Substitutions in an antibody against acylphosphatase

The binder covers a patch of a eukaryotic acylphosphatase made of loops, parts of helices and a little strand, where hydrophobic side chains lie among polar and basic ones.

Target: METGGGDCVSRGAGQDLVAVVFEVHGRVQGVFFRVHTQEHAQHLGLTGWVQNMPGGTVKGEAEGPSAQVEKMLHWLRHVGSPQSRIDQLDILEKKSIAQRNYSSFEIIRKKRA

Starting antibody Fv: VH: QVQLVQSGAEVKKPGSSVKVSCKASGGTSNNNSISWVRQAPGQGLEWMGWINLGNGKTNYAQKFQGRVIITADESSNTAYMELNSLKSEDTAVYYCAKNLLLESDDEDDPDTAYLDIWGQGTMVTVSS VL: DIVLTQTPLSLPVSLGDQASISCRSSQSLVGSYIGTSLHWYLQKPGQSPKLLIYKVSERASGVPDRFSGSGSGTDFTLKISRVEAEDLGVYFCSQIDLSFITTFGAGTKLELK

Computed backbone of the complex, before any changes:
């Protein structure tokens, strides 16, 4: 709750927006991980992106209310897609934001060579 | 080639439990999801749930939620299906079957999945 | 929950006949990420089921070209151009979703008149 007569009034009433950049290690490619990540993020009302990385990891960014971002991080650390194995979740950046930078949660796909 | 070998037939009384094993032989594989499917005499196939042997995750059909427990022993590549509070309606052949993730031309995710390799089936008879 | 409805439940034939089996889904399978995951299995007498057709129309290894699958949306068909004795048994359609939740049709028994 904001107090003190309007000081520190956020742009979203009663919301504490955060952005996290994450990277997931393990058996996380070829197991529908990005599709399930998108679905779960959308369910939580989060925006951002998720992408397979050349080294076999999955990297992404999630934006939204702090409580919902923490639920997303829990899912990324302990649940994942049905066929995935999660060895490690790295939080590469976590910050408060004034407004979201993304309008949806998108899967970033690279062109096949 | 991977094969699925199931434990032998069982005769059980109503109210008891049964635990059927399914061993994957022919080496280790990253594609370790096992489904359980049953078939009552003269009836169709009924999916019960799956387990991933590599991560221990499970998912159960709603009809069996609360009565079925699917477990795994990663070191032996063996899945187990336990069905509790048996009734005569549970008399069936119980199959294990391995999900195959069909590779896509896209390097990212599989194109589809299906039940590729089936065990021989285990007859469970529930009678008083 | 997706329900698959097969018709007919019993299909008596003479050897050499054409046979056609219908599978109808309670929900459209178009637009799902793996929405082409409509498959057909054959269970011969005394045997475990075996994959026959995957992704609506693709024959599994070793399946003769007299078997064909077609359809889209909610309506799918398996056809046998000339029934042989080895084709007798029960045919099941099946679908699988991203969580590997699987459903089967009730089966169609292909049998001699």
């Amino acid at each position: 709750m904001e107090t003190g007569g309007g000081d520190c009034v956020s742009r979203g009433a009663g919301q504490d927006l955060v952005a996290v950049v994450f990277e997931v290690h393990g058996r996380v490619q070829g197991v529908f991980f990005r599709v399930h990540t998108q679905e779960h993020a959308q369910h939580l009302g989060l925006t951002g992106w998720v992408q397979n990385m050349p080294g076999g990891t999955v990297k992404g960014e999630a934006e939204g209310p702090s409580a919902q971002v923490e639920k997303m991080l829990h899912w990324l650390r302990h649940v994942g897609s049905p066929q995935s194995r999660i060895d490690q979740l790295d939080i590469l950046e976590k910050k408060s934001i004034a407004q979201r930078n993304y309008s949806s949660f998108e899967i970033i796909r690279k062109k096949r060579a | 080639q991977v094969q699925l070998v199931q434990s032998g037939a069982e005769v059980k009384k109503p109210g008891s439990s049964v635990k059927v094993s399914c061993k994957a032989s022919g080496g280790t594989s990253n594609n370790n999801s096992i489904s359980w499917v049953r078939q009552a005499p003269g009836q169709g196939l009924e999916w019960m749930g799956w387990i991933n042997l590599g991560n221990g995750k499970t998912n159960y059909a709603q009809k069996f939620q609360g009565r079925v427990i699917i477990t795994a022993d990663e070191s032996s590549n063996t899945a187990y299906m336990e069905l509790n509070s048996l009734k005569s309606e549970d008399t069936a052949v119980y199959y294990c079957a391995k999900n195959l993730l069909l590779e896509s031309d896209d390097e990212d995710d599989p194109d589809t999945a299906y039940l590729d390799i089936w065990g021989q089936g285990t007859m469970v008879t529930v009678s008083s | 929950d997706i329900v698959l409805t097969q018709t007919p439940l019993s299909l008596p034939v003479s050897l050499g006949d054409q046979a056609s089996i219908s599978c109808r889904s309670s929900q459209s399978l178009v637009g799902s990420y793996i929405g082409t995951s409509l498959h057909w299995y054959l269970q011969k007498p005394g045997q475990s089921p075996k994959l026959l057709i995957y992704k609506v129309s693709e024959r599994a290894s070793g399946v003769p070209d007299r078997f064909s699958g077609s359809g889209s949306g909610t309506d799918f068909t398996l056809k046998i151009s000339r029934v042989e004795a080895e084709d007798l048994g029960v045919y099941f359609c099946s679908q699988i979703d991203l969580s590997f939740i699987t459903t089967f049709g009730a089966g169609t028994k292909l049998e001699l008149k």

Antibody residues carry H: (heavy) or L: (light) and are numbered sequentially along each chain; unprefixed residues belong to the target. All structures and binding outcomes here are predictions, with no measured affinities behind them. Each trial modifies the parent, the best design so far.

Q: What does H:K57→R do in CDR-H2?

A: Predicted stability is about unchanged, so the parent stays. Both side chains hydrogen-bond to the backbone of V79 and S81 and rest against P82. Arginine also reaches G80, without evident benefit.

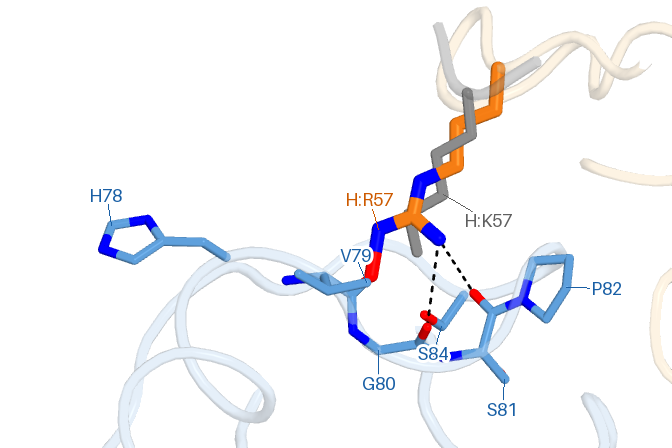
H:K57→R beside V79, G80, S81 and P82, with the old side chain gray, the new one orange and target residues blue. Each close-up shows one of several predicted models, with close polar atoms joined by dashes; some don't hold up in repeat predictions, and the text doesn't count them.

Q: What about H:K57→R + L:Y33→N, which also changes CDR-L1?

A: The pair is predicted to stabilize the complex and becomes the parent. H:R57 keeps lysine's contacts, while L:N33 meets V35 instead of F32. The pose shifts: H:D109 lets go of F32 and R34, H:L101 reaches V31, and H:E103 bonds to the G30 backbone. Since arginine alone was neutral, asparagine probably drives the gain, at least in this pairing.

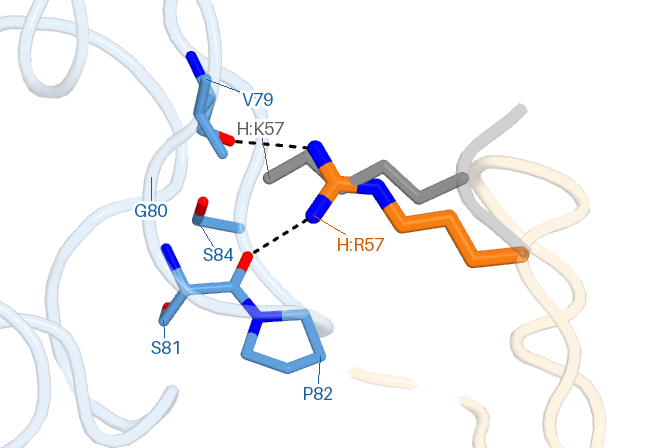
H:K57→R near V79, S81 and P82.

Q: How does H:R57→W + H:L102→R fare, in CDR-H2 and CDR-H3?

A: It is predicted to destabilize the complex greatly and is discarded. No reliable pose emerges, so new contacts are unknown. Tryptophan may be unable to reproduce arginine's backbone bonds, and H:L102, which grazed F32, becomes a cation near a basic surface. Either could be responsible.

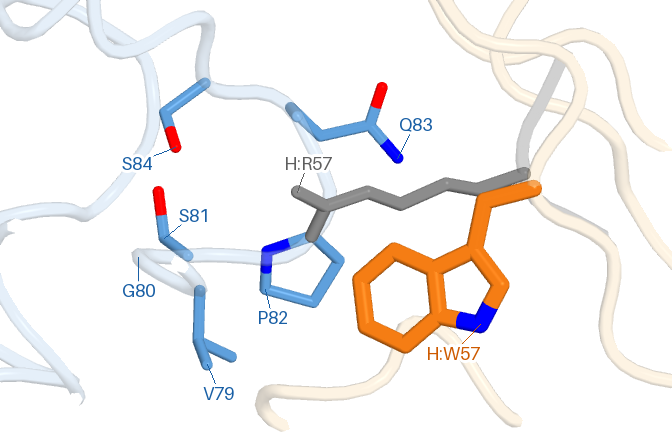
H:R57→W near V79, S81 and P82, with the variant laid onto the parent's pose.

Q: What follows from L:N33→W in CDR-L1?

A: Predicted stability falls, and asparagine stays. Tryptophan leaves V35 for F32, as the original tyrosine was placed. The pose shifts, returning H:D109 to F32 and breaking the H:E103 bond to G30. A large aromatic here seems to favor the poorer arrangement.

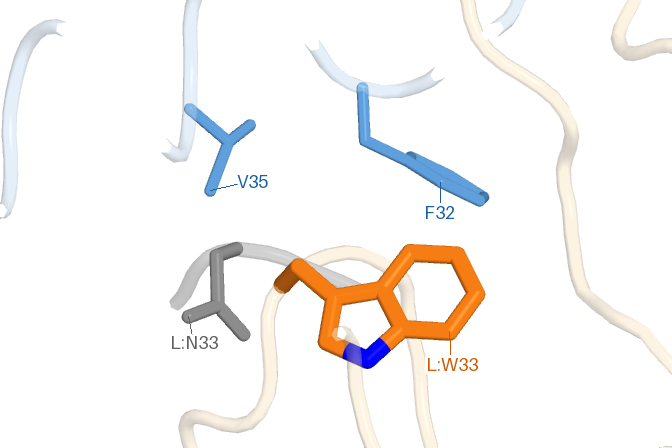
L:N33→W near F32 and V35, with the old binder laid onto the new pose.

Q: What happens with H:D111→G in CDR-H3?

A: It is predicted to stabilize the complex greatly and is carried forward. Aspartate lay against F32 and formed a salt bridge with R109; glycine only brushes F32. Meanwhile H:N52 trades its bond to Q83 for bonds to R27 and the P82 and S84 backbone. These contacts do not readily explain the gain. Glycine may relax the loop or spare the cost of burying a charge beside F32.

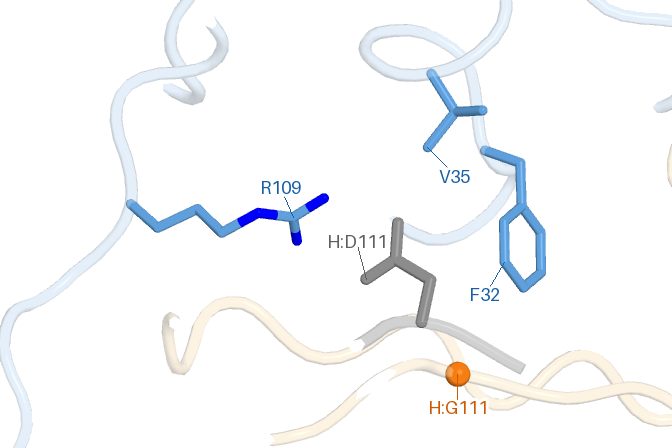
H:D111→G near F32, V35 and R109.

Q: Does H:S33→T in CDR-H1 matter?

A: The prediction hardly moves, so serine remains. Threonine preserves the hydroxyl and its hydrogen bond to Q83, adding some packing there without a clear return.

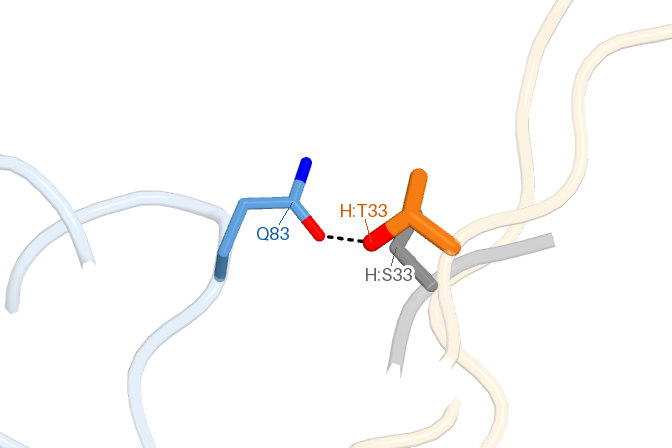
H:S33→T beside Q83.

Q: What is the effect of L:F100→L in CDR-L3?

A: The complex is predicted to be destabilized, and the parent stands. Phenylalanine fits against F32, P82 and Q83, spanning two target loops. Leucine loses F32 and only skims the others, suggesting that hydrophobicity without the ring's reach is insufficient.

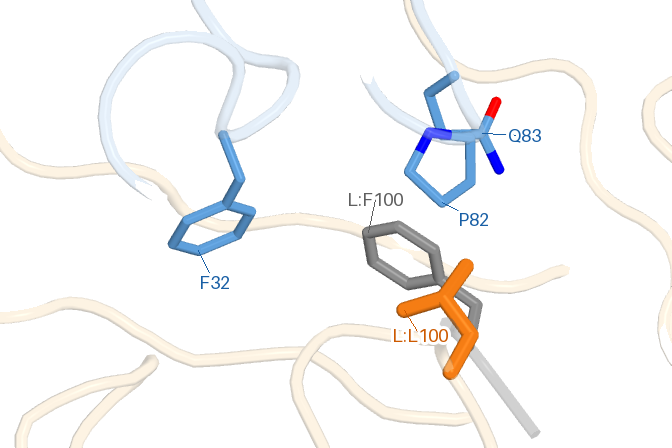
L:F100→L near F32, P82 and Q83.

Q: How about H:W50→Q + L:N33→D, in CDR-H2 and CDR-L1?

A: A large destabilization is predicted, and neither is kept. Glutamine gives up tryptophan's packing against P82 and only grazes Q83. Aspartate loosens the V35 contact and brings negative charge near E39. The H:S33 bond to Q83 also disappears. The two substitutions' shares cannot be separated.

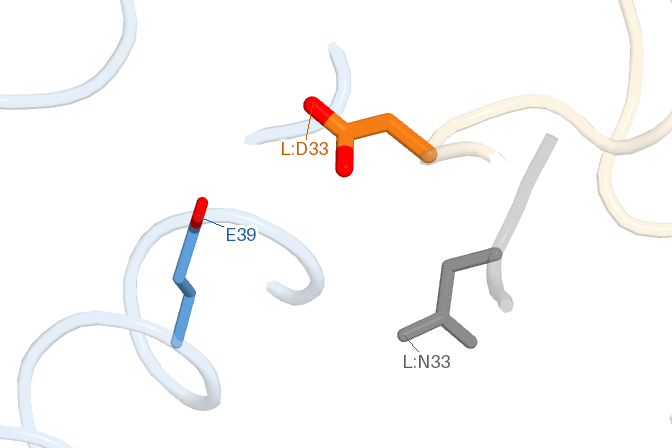
L:N33→D near E39, with the old binder laid onto the new pose.

Q: What does H:L100→A do in CDR-H3?

A: Modelled stability stays level, and the parent is retained. Neither side chain touches the target consistently, which probably explains the tolerance.

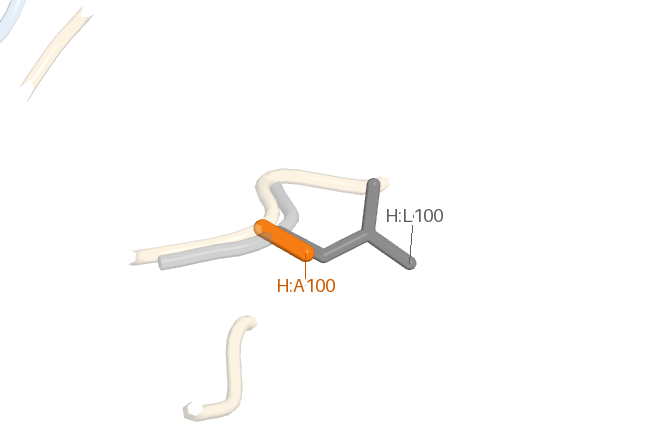
H:L100→A, with no target residue close enough to draw.

Q: What comes of H:S33→K in CDR-H1?

A: It is predicted to destabilize the complex severely and is dropped. The model finds no trustworthy pose. A long, charged side chain may not fit where serine bonds to Q83, particularly with R27 nearby.

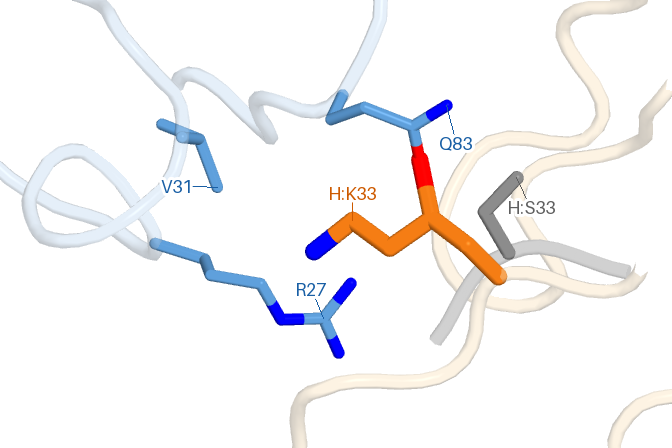
H:S33→K near R27, V31 and Q83.

Q: And H:D108→N in CDR-H3?

A: No appreciable change is predicted, so aspartate stays. It has no lasting target contact in the parent, and asparagine merely brushes R112. This charge appears dispensable.

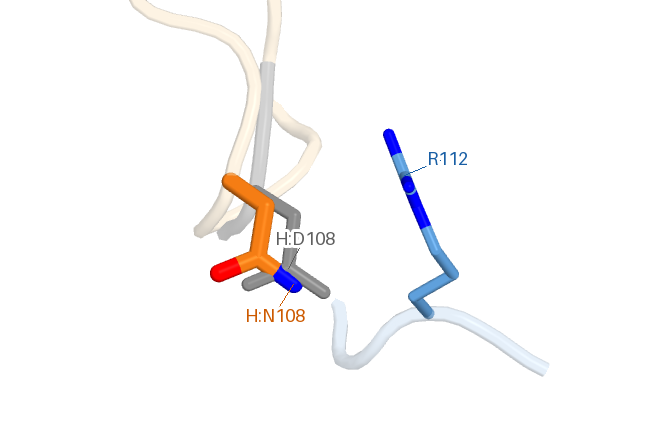
H:D108→N near R112.

Q: How does H:S33→Q fare in CDR-H1?

A: The prediction is a less stable complex, leaving the parent in place. Glutamine touches Q83 but loses the hydrogen bond. Together with threonine and lysine, this suggests that the position suits a short hydroxyl side chain.

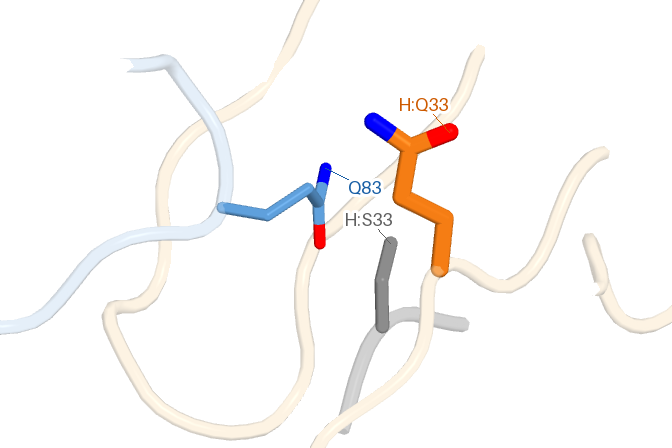
H:S33→Q beside Q83.

Q: What about H:D105→V + L:L98→V, in CDR-H3 and CDR-L3?

A: The pair is predicted to destabilize the complex greatly and is set aside. H:V105 loses aspartate's salt bridge with R34 and its backbone bond to K110. L:V98 still meets F32, V35 and H36 but loses the backbone-mediated bond to H36. Both losses are plausible causes, and neither is isolated.

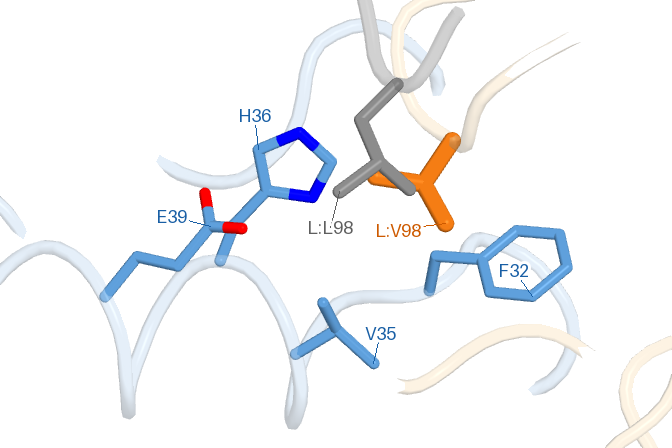
L:L98→V near F32, V35, H36 and E39.

Q: What happens with H:N99→L in CDR-H3?

A: Stabilization is predicted, and this becomes the parent. Asparagine had no steady contact, and leucine only just reaches Q83. Elsewhere, H:N52 bonds to Q83, H:N55 to the P82 backbone, and the H:S104 backbone to R34. Those bonds also appeared with the neutral H:S33→T, so they do not explain the gain; better packing at the loop's base is one possibility.

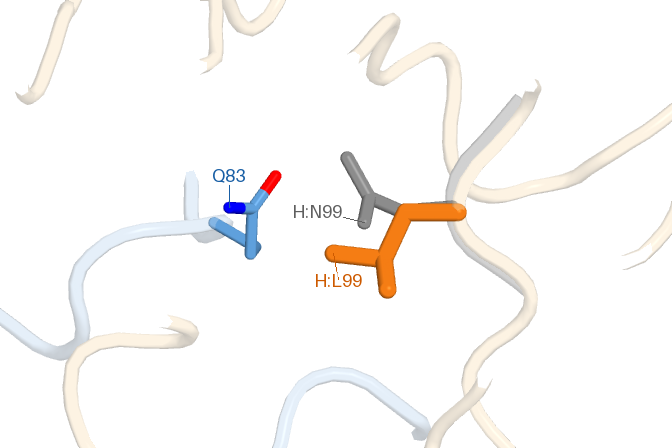
H:N99→L near Q83.

Q: What does H:N55→F do in CDR-H2?

A: It is predicted to destabilize the complex, so asparagine remains. Phenylalanine lies against R27, Q83, S84 and R85, but cannot make the amide's hydrogen bonds to the P82 and S84 backbone. Broader contact apparently fails to repay that loss.

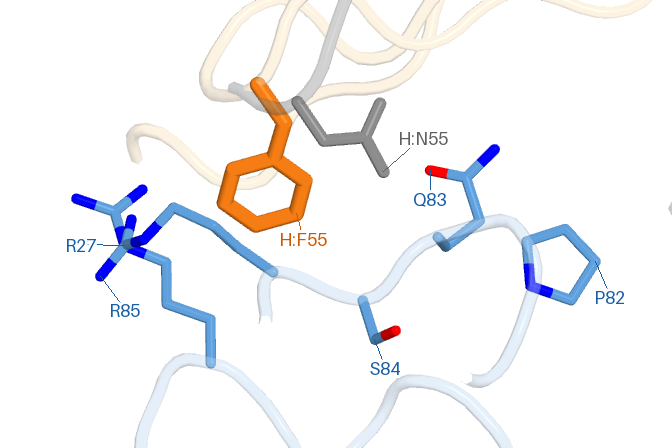
H:N55→F near R27, P82, Q83, S84 and R85.

Q: What follows from L:L98→Y in CDR-L3?

A: Predicted stability drops, and leucine is kept. Tyrosine retains the H36 contacts and gains a hydrogen bond to E39, but leaves V35. The hydrophobic fit against V35 seems worth more than the new polar contact.

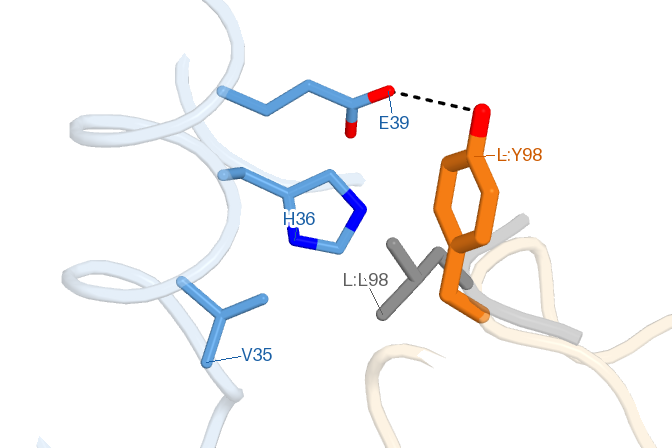
L:L98→Y near V35, H36 and E39.

The best design overall carries H:K57→R + H:N99→L + H:D111→G + L:Y33→N. It is predicted to form a far more stable complex than the starting antibody, with a confidently modelled interface.

Final design: VH: QVQLVQSGAEVKKPGSSVKVSCKASGGTSNNNSISWVRQAPGQGLEWMGWINLGNGRTNYAQKFQGRVIITADESSNTAYMELNSLKSEDTAVYYCAKLLLLESDDEDDPGTAYLDIWGQGTMVTVSS VL: DIVLTQTPLSLPVSLGDQASISCRSSQSLVGSNIGTSLHWYLQKPGQSPKLLIYKVSERASGVPDRFSGSGSGTDFTLKISRVEAEDLGVYFCSQIDLSFITTFGAGTKLELK

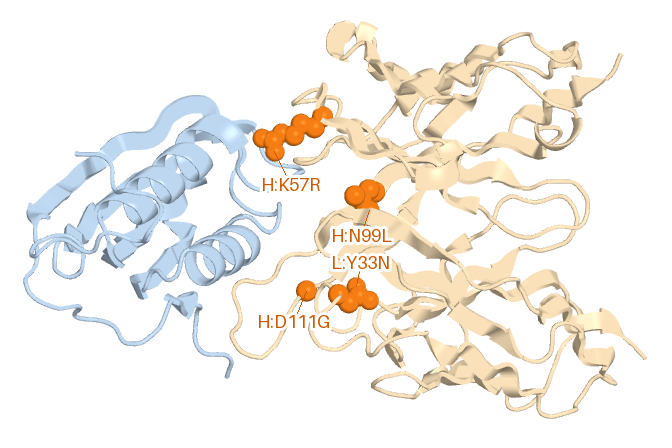
The final complex, with the target pale blue, the binder pale orange and side chains that differ from the start as orange spheres.

Along the target's V79 to S84 loop, the predictions favor well-placed hydrogen bonds: serine or threonine at H:33, asparagine at H:55, and arginine or lysine at H:57. H:N52 also bonds here and H:W50 covers P82, though neither is tested alone. Across F32, V35 and H36, they favor fitted hydrophobic side chains, with phenylalanine at L:100 reaching over to P82 and leucine at L:98, alongside a small asparagine at L:33.

In the final model, H:L101 rests against V31 and F32, while H:E103 and H:D105 pair with R34 and the CDR-H3 backbone bonds to R109 and K110. Yet this basic surface does not reward every acid: H:D108 appears optional, and glycine is strongly preferred to aspartate at H:111. Leucine is favored over asparagine at H:99. The predictions argue against long side chains at H:33, aromatics at L:33, H:55 or L:98, and shrinking L:F100.